# A nanobody against a streptococcal GNAT acetyltransferase

Our target is a GNAT-family acetyltransferase from Streptococcus, possibly just one domain of it: MQIRTIIEKDYEQVLALQNHIWTPYNSPVFDQKWTVDDILKRRGSRADILIAVENDLVLGMLSYNPMYPFEQGDHVVTFGLAVHPNAQGKGVGKALLLAFFELAHSLDFLKISMHVTAGNSSAIALYEKMGFQLEAKLEGNLRINGVFHDNLMYGKWLEGQDA

Our starting binder is this nanobody: QVQLQESGGGLVQPGGSLRLSCAASGSTFSSYTMGWYRQPPGKQREWVATITKFDLTNYADSVKGRFAISRDNAKNTVYLQMNDLKPEDTAVYYCNAAKRSRESWGQGTQVTVSS

Predicted structure:
């Protein structure tokens, strides 16, 4: 299993993964479909997509970008993580996160911050195992199919941060 | 602030090669993420390549496999090796030094690929 940055030959499999995996229980934007343009918009010097690949099959993806558009928050990066259902239990999420921690540090990010829907127990368990800590519970901040869901904020400081 | 000066641009035939250089001064070069951007005629500036302070590289799709970014911290210089040049690579190429959202830009060097 190899972790690397996305290239054009990967786009078809990444679109298939992104457009198939999301449900009301694991994403507040579960019904949004990506096109190639959505991939291109997420690629640049401080934002891109990491993929896990084995035998030319995309097993998972991690999309990252600066969390805030302003200088006072430019040390914070956020991400989304998707693992192919057929690749569960192979350590794909952990491998993507470890590669992302090194890459984010190399880009001078100091902190990772992200949202996760409270019902996404498997993602929460992974994030806590990887050293993320709960920082906020936003009660009922998502309304999906007429049901209110809590939105959680998790954070992790990267090594070498100075205020 | 870091000051940046590009060189190595010019006129080249399709399929040819050029090596751009960007000399940096006035700051600690090794702590910056260095990059190349380009502005094609009549278009907005677009990202081409990045090299982090840990020498991790990344490229735009249009140049992957043809261009190579590198850095020499002893000389405070970043390079862009451009191979198999195509007419669509014609642009002003800009060097960039970034620390998070803080950026410094060179004045640019013209690359023209013409048959």
């Amino acid at each position: 299993m190899q972790i690397r940055t996305i290239i054009e030959k990967d786009y078809e499999q990444v679109l298939a993964l992104q457009n198939h995996i999301w449900t009301p229980y694991n994403s507040p934007v579960f019904d949004q479909k990506w096109t190639v343009d959505d991939i291109l918009k997420r690629r640049g010097s401080r934002a891109d997509i990491l993929i896990a690949v084995e035998n030319d099959l995309v097993l998972g993806m991690l999309s990252y970008n600066p969390m805030y558009p302003f200088e006072q928050g430019d040390h914070v990066v956020t991400f989304g993580l998707a693992v192919h259902p057929n690749a569960q239990g192979k350590g794909v999420g952990k491998a993507l996160l470890l590669a992302f921690f090194e890459l984010a540090h190399s880009l001078d990010f100091l902190k990772i911050s992200m949202h996760v829907t409270a019902g996404n127990s498997s993602a929460i368990a992974l994030y806590e195992k990887m050293g993320f800590q709960l920082e906020a519970k936003l009660e009922g901040n998502l309304r999906i199919n007429g049901v209110f869901h809590d939105n959680l904020m998790y954070g992790k400081w990267l090594e070498g941060q100075d205020a | 602030q870091v000051q940046l000066q590009e060189s190595g641009g010019g006129l080249v035939q399709p399929g040819g090669s050029l090596r751009l250089s960007c000399a940096a001064s006035g700051s600690t070069f090794s702590s910056y993420t260095m990059g190349w951007y380009r502005q094609p005629p009549g278009k907005q500036r677009e990202w081409v390549a990045t090299i982090t302070k840990f020498d991790l590289t990344n490229y735009a799709d249009s140049v992957k496999g043809r261009f190579a970014i590198s850095r020499d911290n002893a000389k405070n210089t970043v390079y862009l090796q451009m191979n198999d040049l195509k007419p669509e690579d014609t642009a002003v190429y800009y060097c960039n030094a970034a620390k998070r959202s803080r950026e410094s830009w060179g004045q640019g060097t013209q690359v023209t690929v013409s048959s």

The site takes in the target's R43–R46 loop and nearby D48, a helical stretch from E102 to L107, and loop residues including E71, D74, H75 and D108. Numbering runs sequentially along each chain and follows no antibody scheme. Every structure and effect we discuss is computed, and none has been confirmed by experiment.

## CDR2 and its neighbours

We begin with F54L+S101Y, which the prediction marks as probably a much worse binder. In the starting design, CDR2's F54 rests on target H105 and S106, while CDR3's S101 hydrogen-bonds to target D74. Tyrosine may be too bulky there, but the mutant has no reliable placement, so we cannot tell which mutation matters.

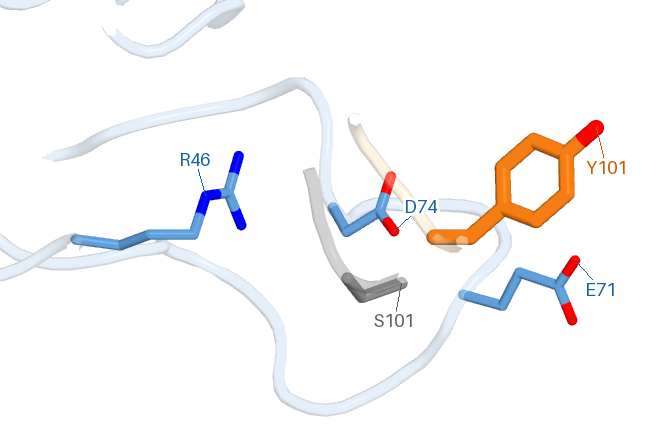
S101Y beside target R46, E71 and D74, with the old side chain gray, the new one orange and the target's residues blue. Only one of the repeated predictions is pictured each time, with dashes for its possible hydrogen bonds; some don't hold up in repeat predictions, and the text doesn't count them.

The binder is changed by T52S+F54A+N58T, and what follows for predicted binding is severe impairment. These CDR2 mutations trim T52, which touches target S106 and L107, remove the F54 ring, and shorten N58, which hydrogen-bonds to target D48. The model finds no dependable pose, perhaps because too much surface is gone.

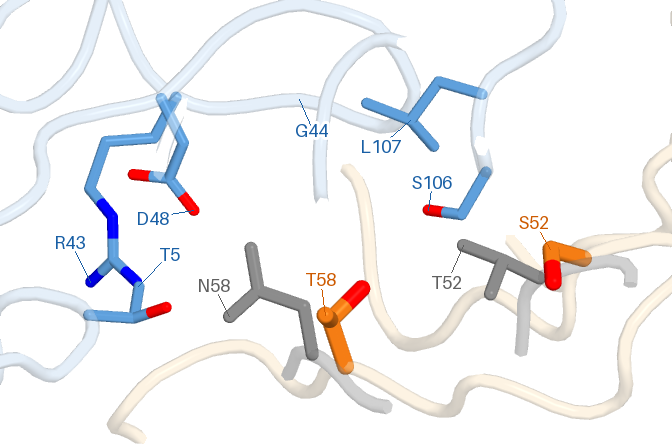
N58T and T52S, with target residues including D48, S106 and L107.

For K53L+Y59Q, predicted affinity declines steeply from the running best, still our starting design. In CDR2, K53 forms a salt bridge with target D108, and the Y59 backbone hydrogen-bonds to target R43. Leucine cannot pair with an acid, a plausible cost, though the mutant's pose is too uncertain to confirm it.

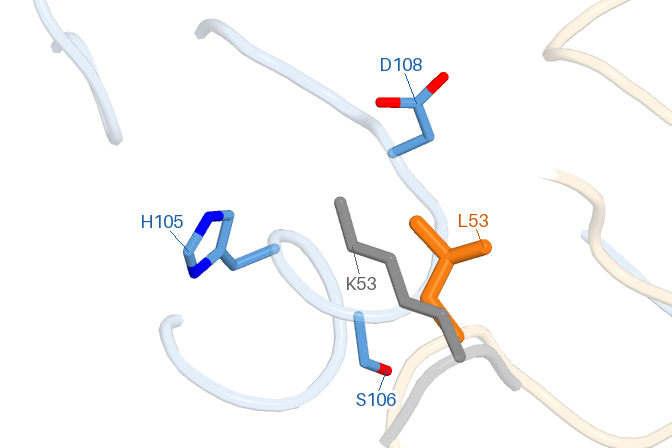
K53L near target H105, S106 and D108.

F54T+L56F is probably a much better binder, says the model. Binder T54 keeps contact with target S106 but gives up H105. Next to it, L56 touched only target L103, whereas F56 spreads across E102, L103 and S106. K53 also packs against target D108. A broad ring may suit this helix surface, although the mutations share the credit. We carry both forward.

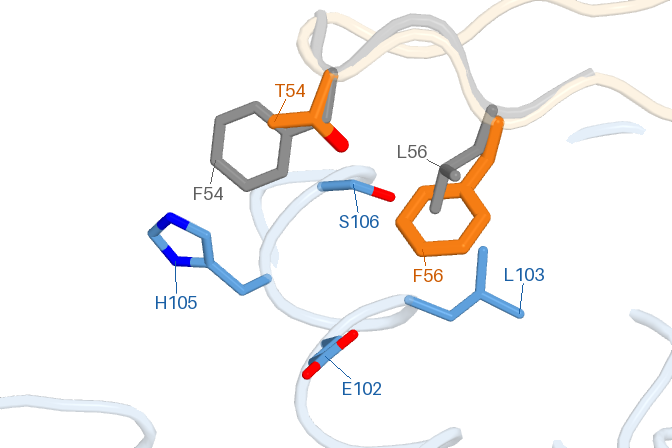
L56F and F54T against target E102, L103, H105 and S106.

Now we change the binder by T52S+N58T, and predicted binding is badly impaired, with no trustworthy pose. In the running best, T52 both hydrogen-bonds to target S106 and packs against S106 and L107. Serine lacks its methyl group, and threonine at 58 may not reach target D48 as asparagine does. Either could contribute.

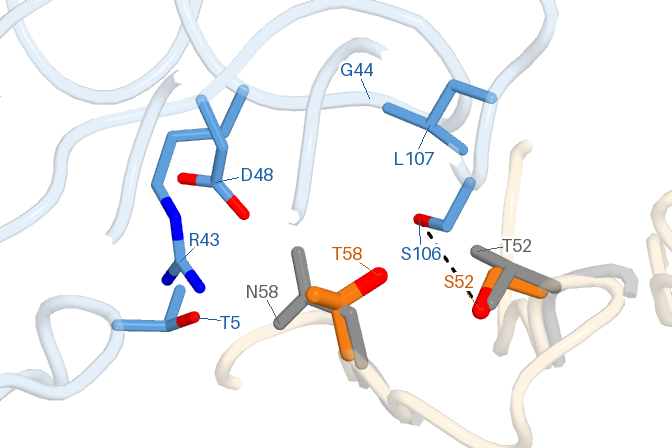
T52S and N58T, with target residues including D48, S106 and L107.

## CDR3 and CDR1 at the target's loops

With R100P, computed affinity falls far below the running best. CDR3's R100 lies against target D74, H75, D108 and L110, and hydrogen-bonds to R46 and to the backbone of D108. Proline removes the long charged side chain and restricts the loop, which may be why the model cannot settle on a complex.

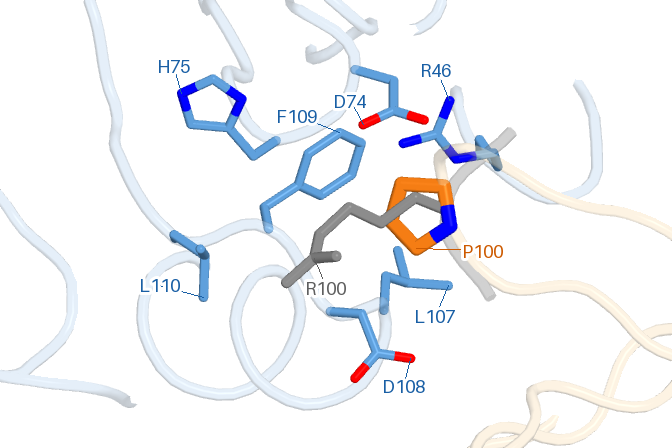
R100P laid onto the earlier design's pose, among target residues including R46, D74, H75, D108 and L110.

S31I+T33V+A98L comes out of the calculation as probably a better binder. In CDR1, T33 only grazed the target, while V33 packs on target L107. S31 brushed target D108, and I31 holds no lasting contact. In CDR3, A98 had no stable partner, but L98 reaches target R46.

Meanwhile, binder K53 trades packing on target S106 for a hydrogen bond between their backbones, and R100 gains a salt bridge to target D108. Added nonpolar contact is a reasonable explanation, though no mutation is isolated. All three join the running best.

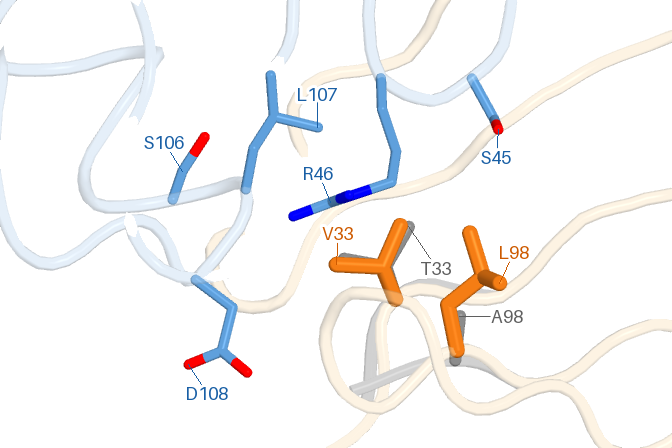
T33V and A98L, with target S45, R46, S106, L107 and D108.

We alter the binder by V33T+F56I+L98E, and the expected result is a large loss of binding. V33 on target L107 and L98 on target R46 both turn polar, and position 56 loses the ring that covers target L103 and S106. Glutamate might seem a natural partner for R46, yet no convincing pose emerges from this combination.

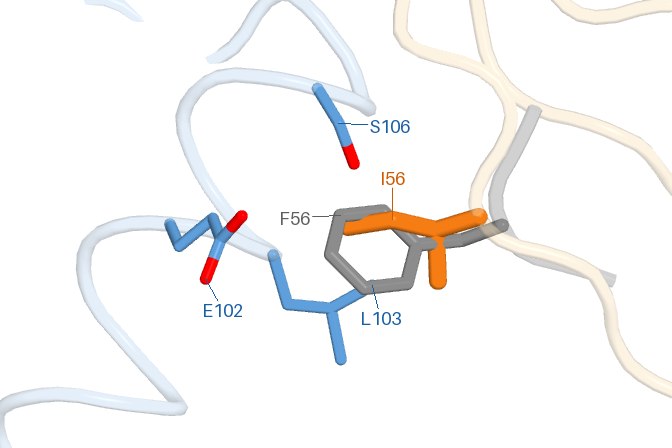
F56I beside target E102, L103 and S106.

For T52K+K99H+R100Y, predicted affinity drops sharply from the running best. CDR3's K99 and R100 both form salt bridges with target D108, and neither replacement is reliably positive. Lysine may also crowd the spot where T52 meets target S106 and L107. These remain inferences, since the mutant's placement is uncertain.

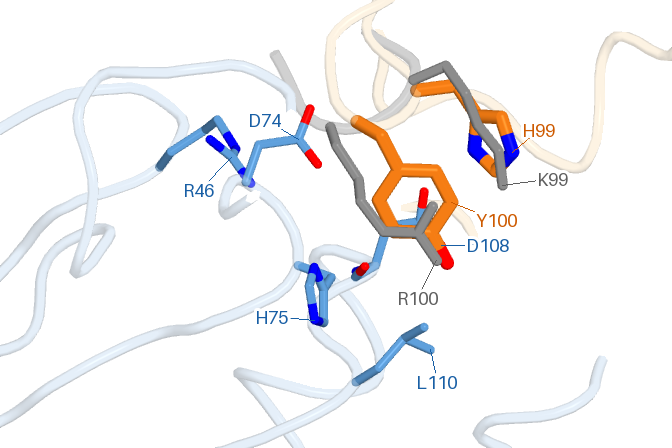
R100Y and K99H laid onto the earlier design's pose, near target R46, D74, H75, D108 and L110.

L98N+R102L is, by prediction, probably a far worse binder, and here we have a pose to inspect. N98 only skims target R46, where leucine packed. At CDR3 position 102, leucine loses arginine's salt bridge to target E71 and finds no steady substitute.

Binder S101 shifts its packing from target D74 to E71, T50 loses its packing on target S45, and the R100 backbone lets go of target R46. Both the lost nonpolar contact and the lost charge may matter.

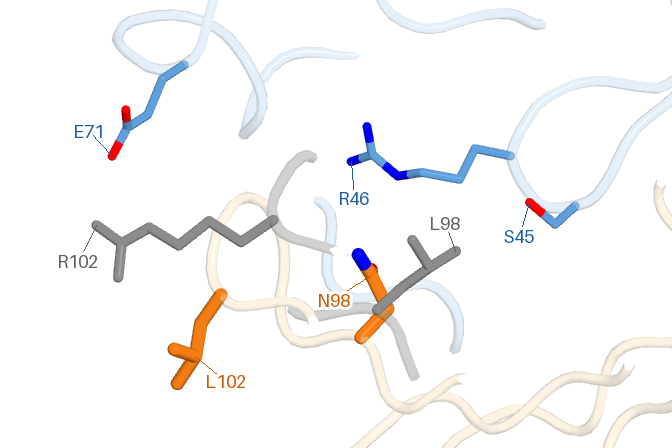
L98N and R102L, with target S45, R46 and E71.

## The helix face and the loops around it

The binder is changed by F56L+R100T, and modelled binding suffers heavily. L56 makes only glancing contact with target L103 and S106. T100 still touches target H75 and hydrogen-bonds to D108, but loses the salt bridge, the bond to R46 and the packing on D74, D108 and L110. Binder S101 also stops packing on D74. Hydrogen bonds apparently cannot make up for the combined losses.

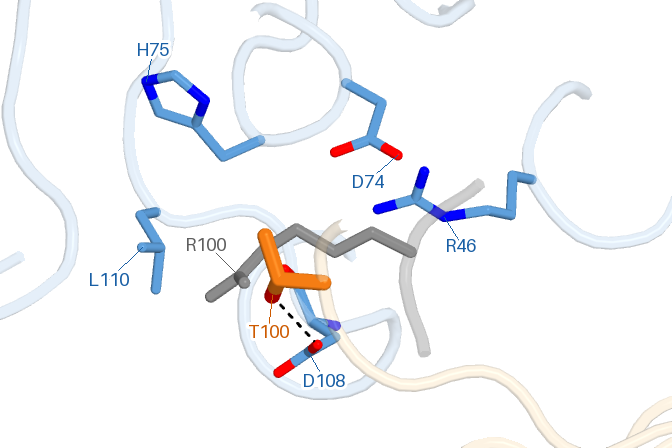
R100T among target R46, D74, H75, D108 and L110.

With T54D+F56I+S101T, expected affinity lands far beneath the running best. Aspartate puts a charge where T54 touches target S106, isoleucine replaces the ring on the helix, and threonine adds a branch where S101 bonds to target D74. Without a credible pose, we cannot separate these effects.

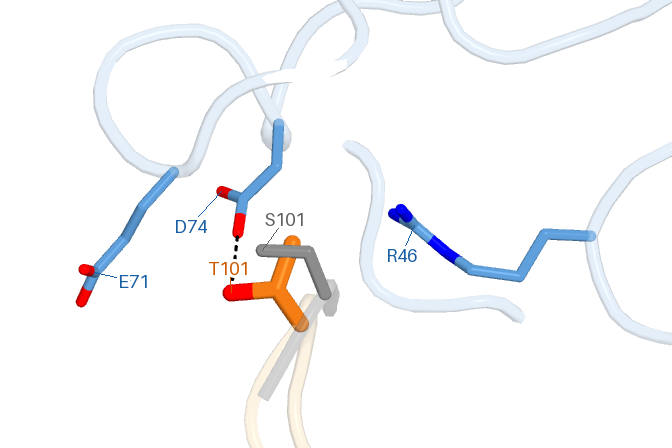
S101T near target R46, E71 and D74.

Y59F is probably a neutral change for predicted binding. By now binder Y59 has only a marginal contact with target R43, and phenylalanine behaves the same way. The hydroxyl seems to add little, and the running best keeps its tyrosine.

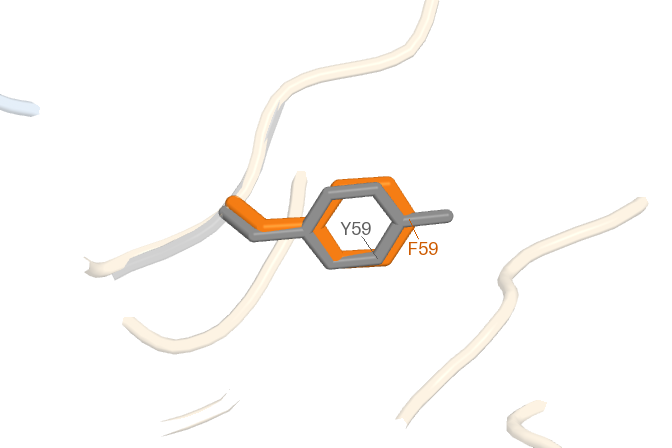
Y59F, with no target residue close enough to be drawn.

We change the binder by R100Y alone, and predicted binding is greatly impaired, with no secure pose. Tyrosine is large and can hydrogen-bond, but it cannot form the salt bridge to target D108. Taken with the proline and threonine mutants, this suggests the position needs arginine's combination of reach, flexibility and charge.

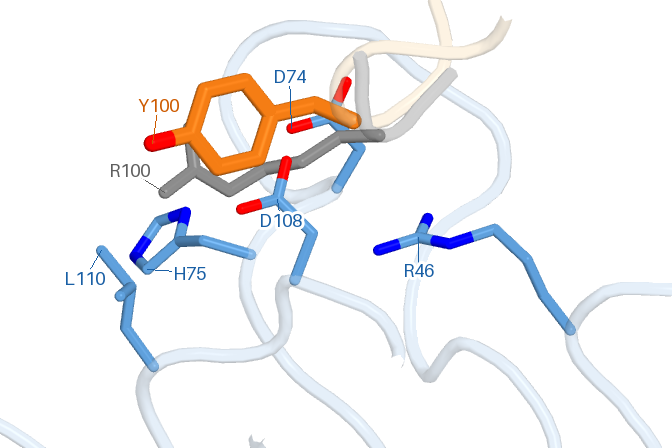
R100Y with target R46, D74, H75, D108 and L110.

For T52S+F56L+S101Q, computed affinity shows a large decline from the running best. S52 keeps the hydrogen bond to target S106 but loses L107, and L56 again just grazes the helix. Q101 touches target E71 and D74, keeping the backbone bond to D74 but not serine's side-chain bond.

Binder K53 regains packing on target S106, while the R100 backbone loses target R46. Thinner contact along the helix plausibly contributes to the decline.

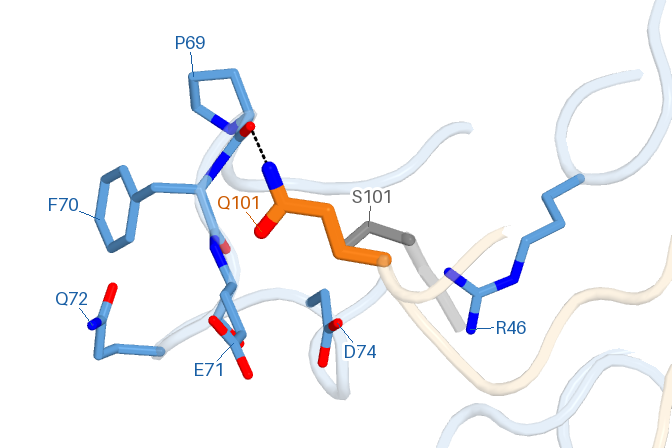
S101Q, with target residues including R46, E71 and D74.

## Around target S45 and R46

V33P+T50Y+Y59I is modelled as probably a much worse binder. Proline may distort CDR1 where V33 meets target L107, and tyrosine may be too large where CDR2's T50 sits against target S45. Y59 has only its faint contact with target R43 to lose. The pose is unreliable, so the cause stays open.

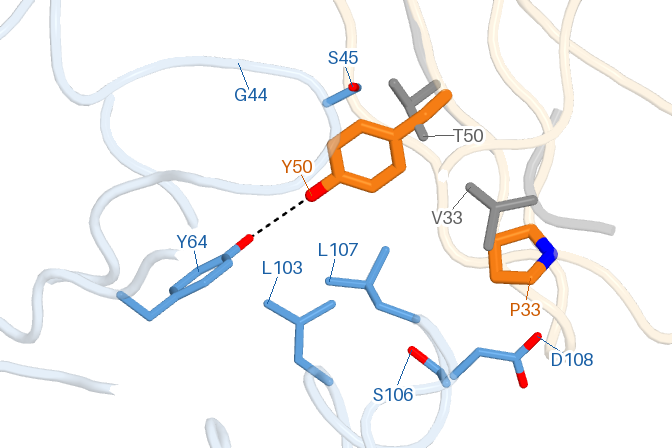
T50Y and V33P, with target residues including G44, S45, S106 and L107.

The binder is changed by L98F, and what follows for predicted binding is enhancement. Leucine packed on target R46, whereas phenylalanine touches both R46 and D74. A flat ring can lie along an arginine side chain, and the wider coverage may explain the gain.

Around it, binder T50 gains a hydrogen bond to target S45 as framework Y37 loses one, and K53 packs on target S106. R100 gives up its backbone bond to target R46 and its packing on D74. We keep the mutation.

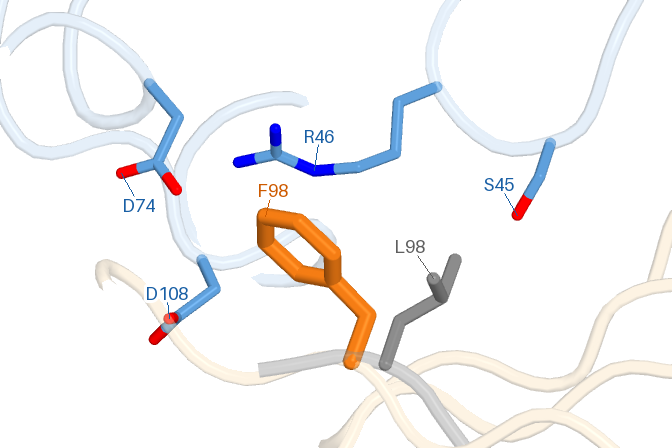
L98F with target S45, R46, D74 and D108.

## What this target wants

The best design overall carries S31I+T33V+F54T+L56F+A98F. It has a confidently modelled interface and is predicted to bind far better than the start: QVQLQESGGGLVQPGGSLRLSCAASGSTFSIYVMGWYRQPPGKQREWVATITKTDFTNYADSVKGRFAISRDNAKNTVYLQMNDLKPEDTAVYYCNAFKRSRESWGQGTQVTVSS

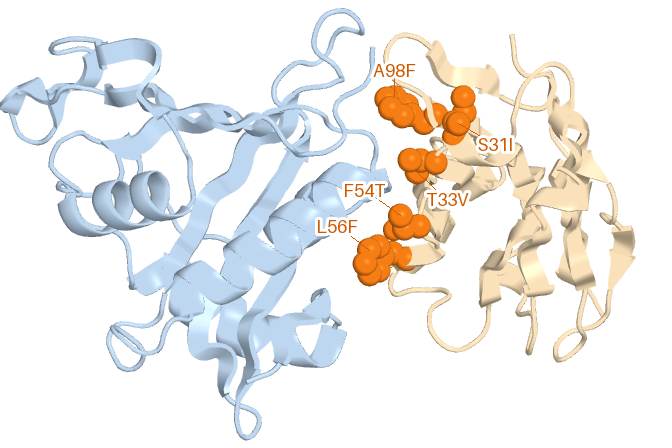
The whole final complex, with the target pale blue, the binder pale orange and the side chains that differ from the start as orange spheres.

The predictions favor positive charge around target D108, supplied by binder K53, K99 and above all R100. They favor phenylalanine at binder position 98, against target R46 and D74. Along the target's helix they favor F56, T54, T52 and V33, an aromatic ring with compact branched neighbours, although that evidence comes from combined mutations.

The preferred design also keeps small polar binder side chains at close contacts: T50 at target S45, N58 at D48 and S101 at D74. The framework contributes too, with W47 on the target's R43–S45 loop and D61 paired with target R43. Binder position 59 tolerates either tyrosine or phenylalanine.

The clearest thing to avoid is replacing R100. More tentatively, the predictions disfavor combinations that shrink binder positions 52 or 56, make 98 polar, enlarge 50 or 101, or strip positive charge from 53, 99 or 102.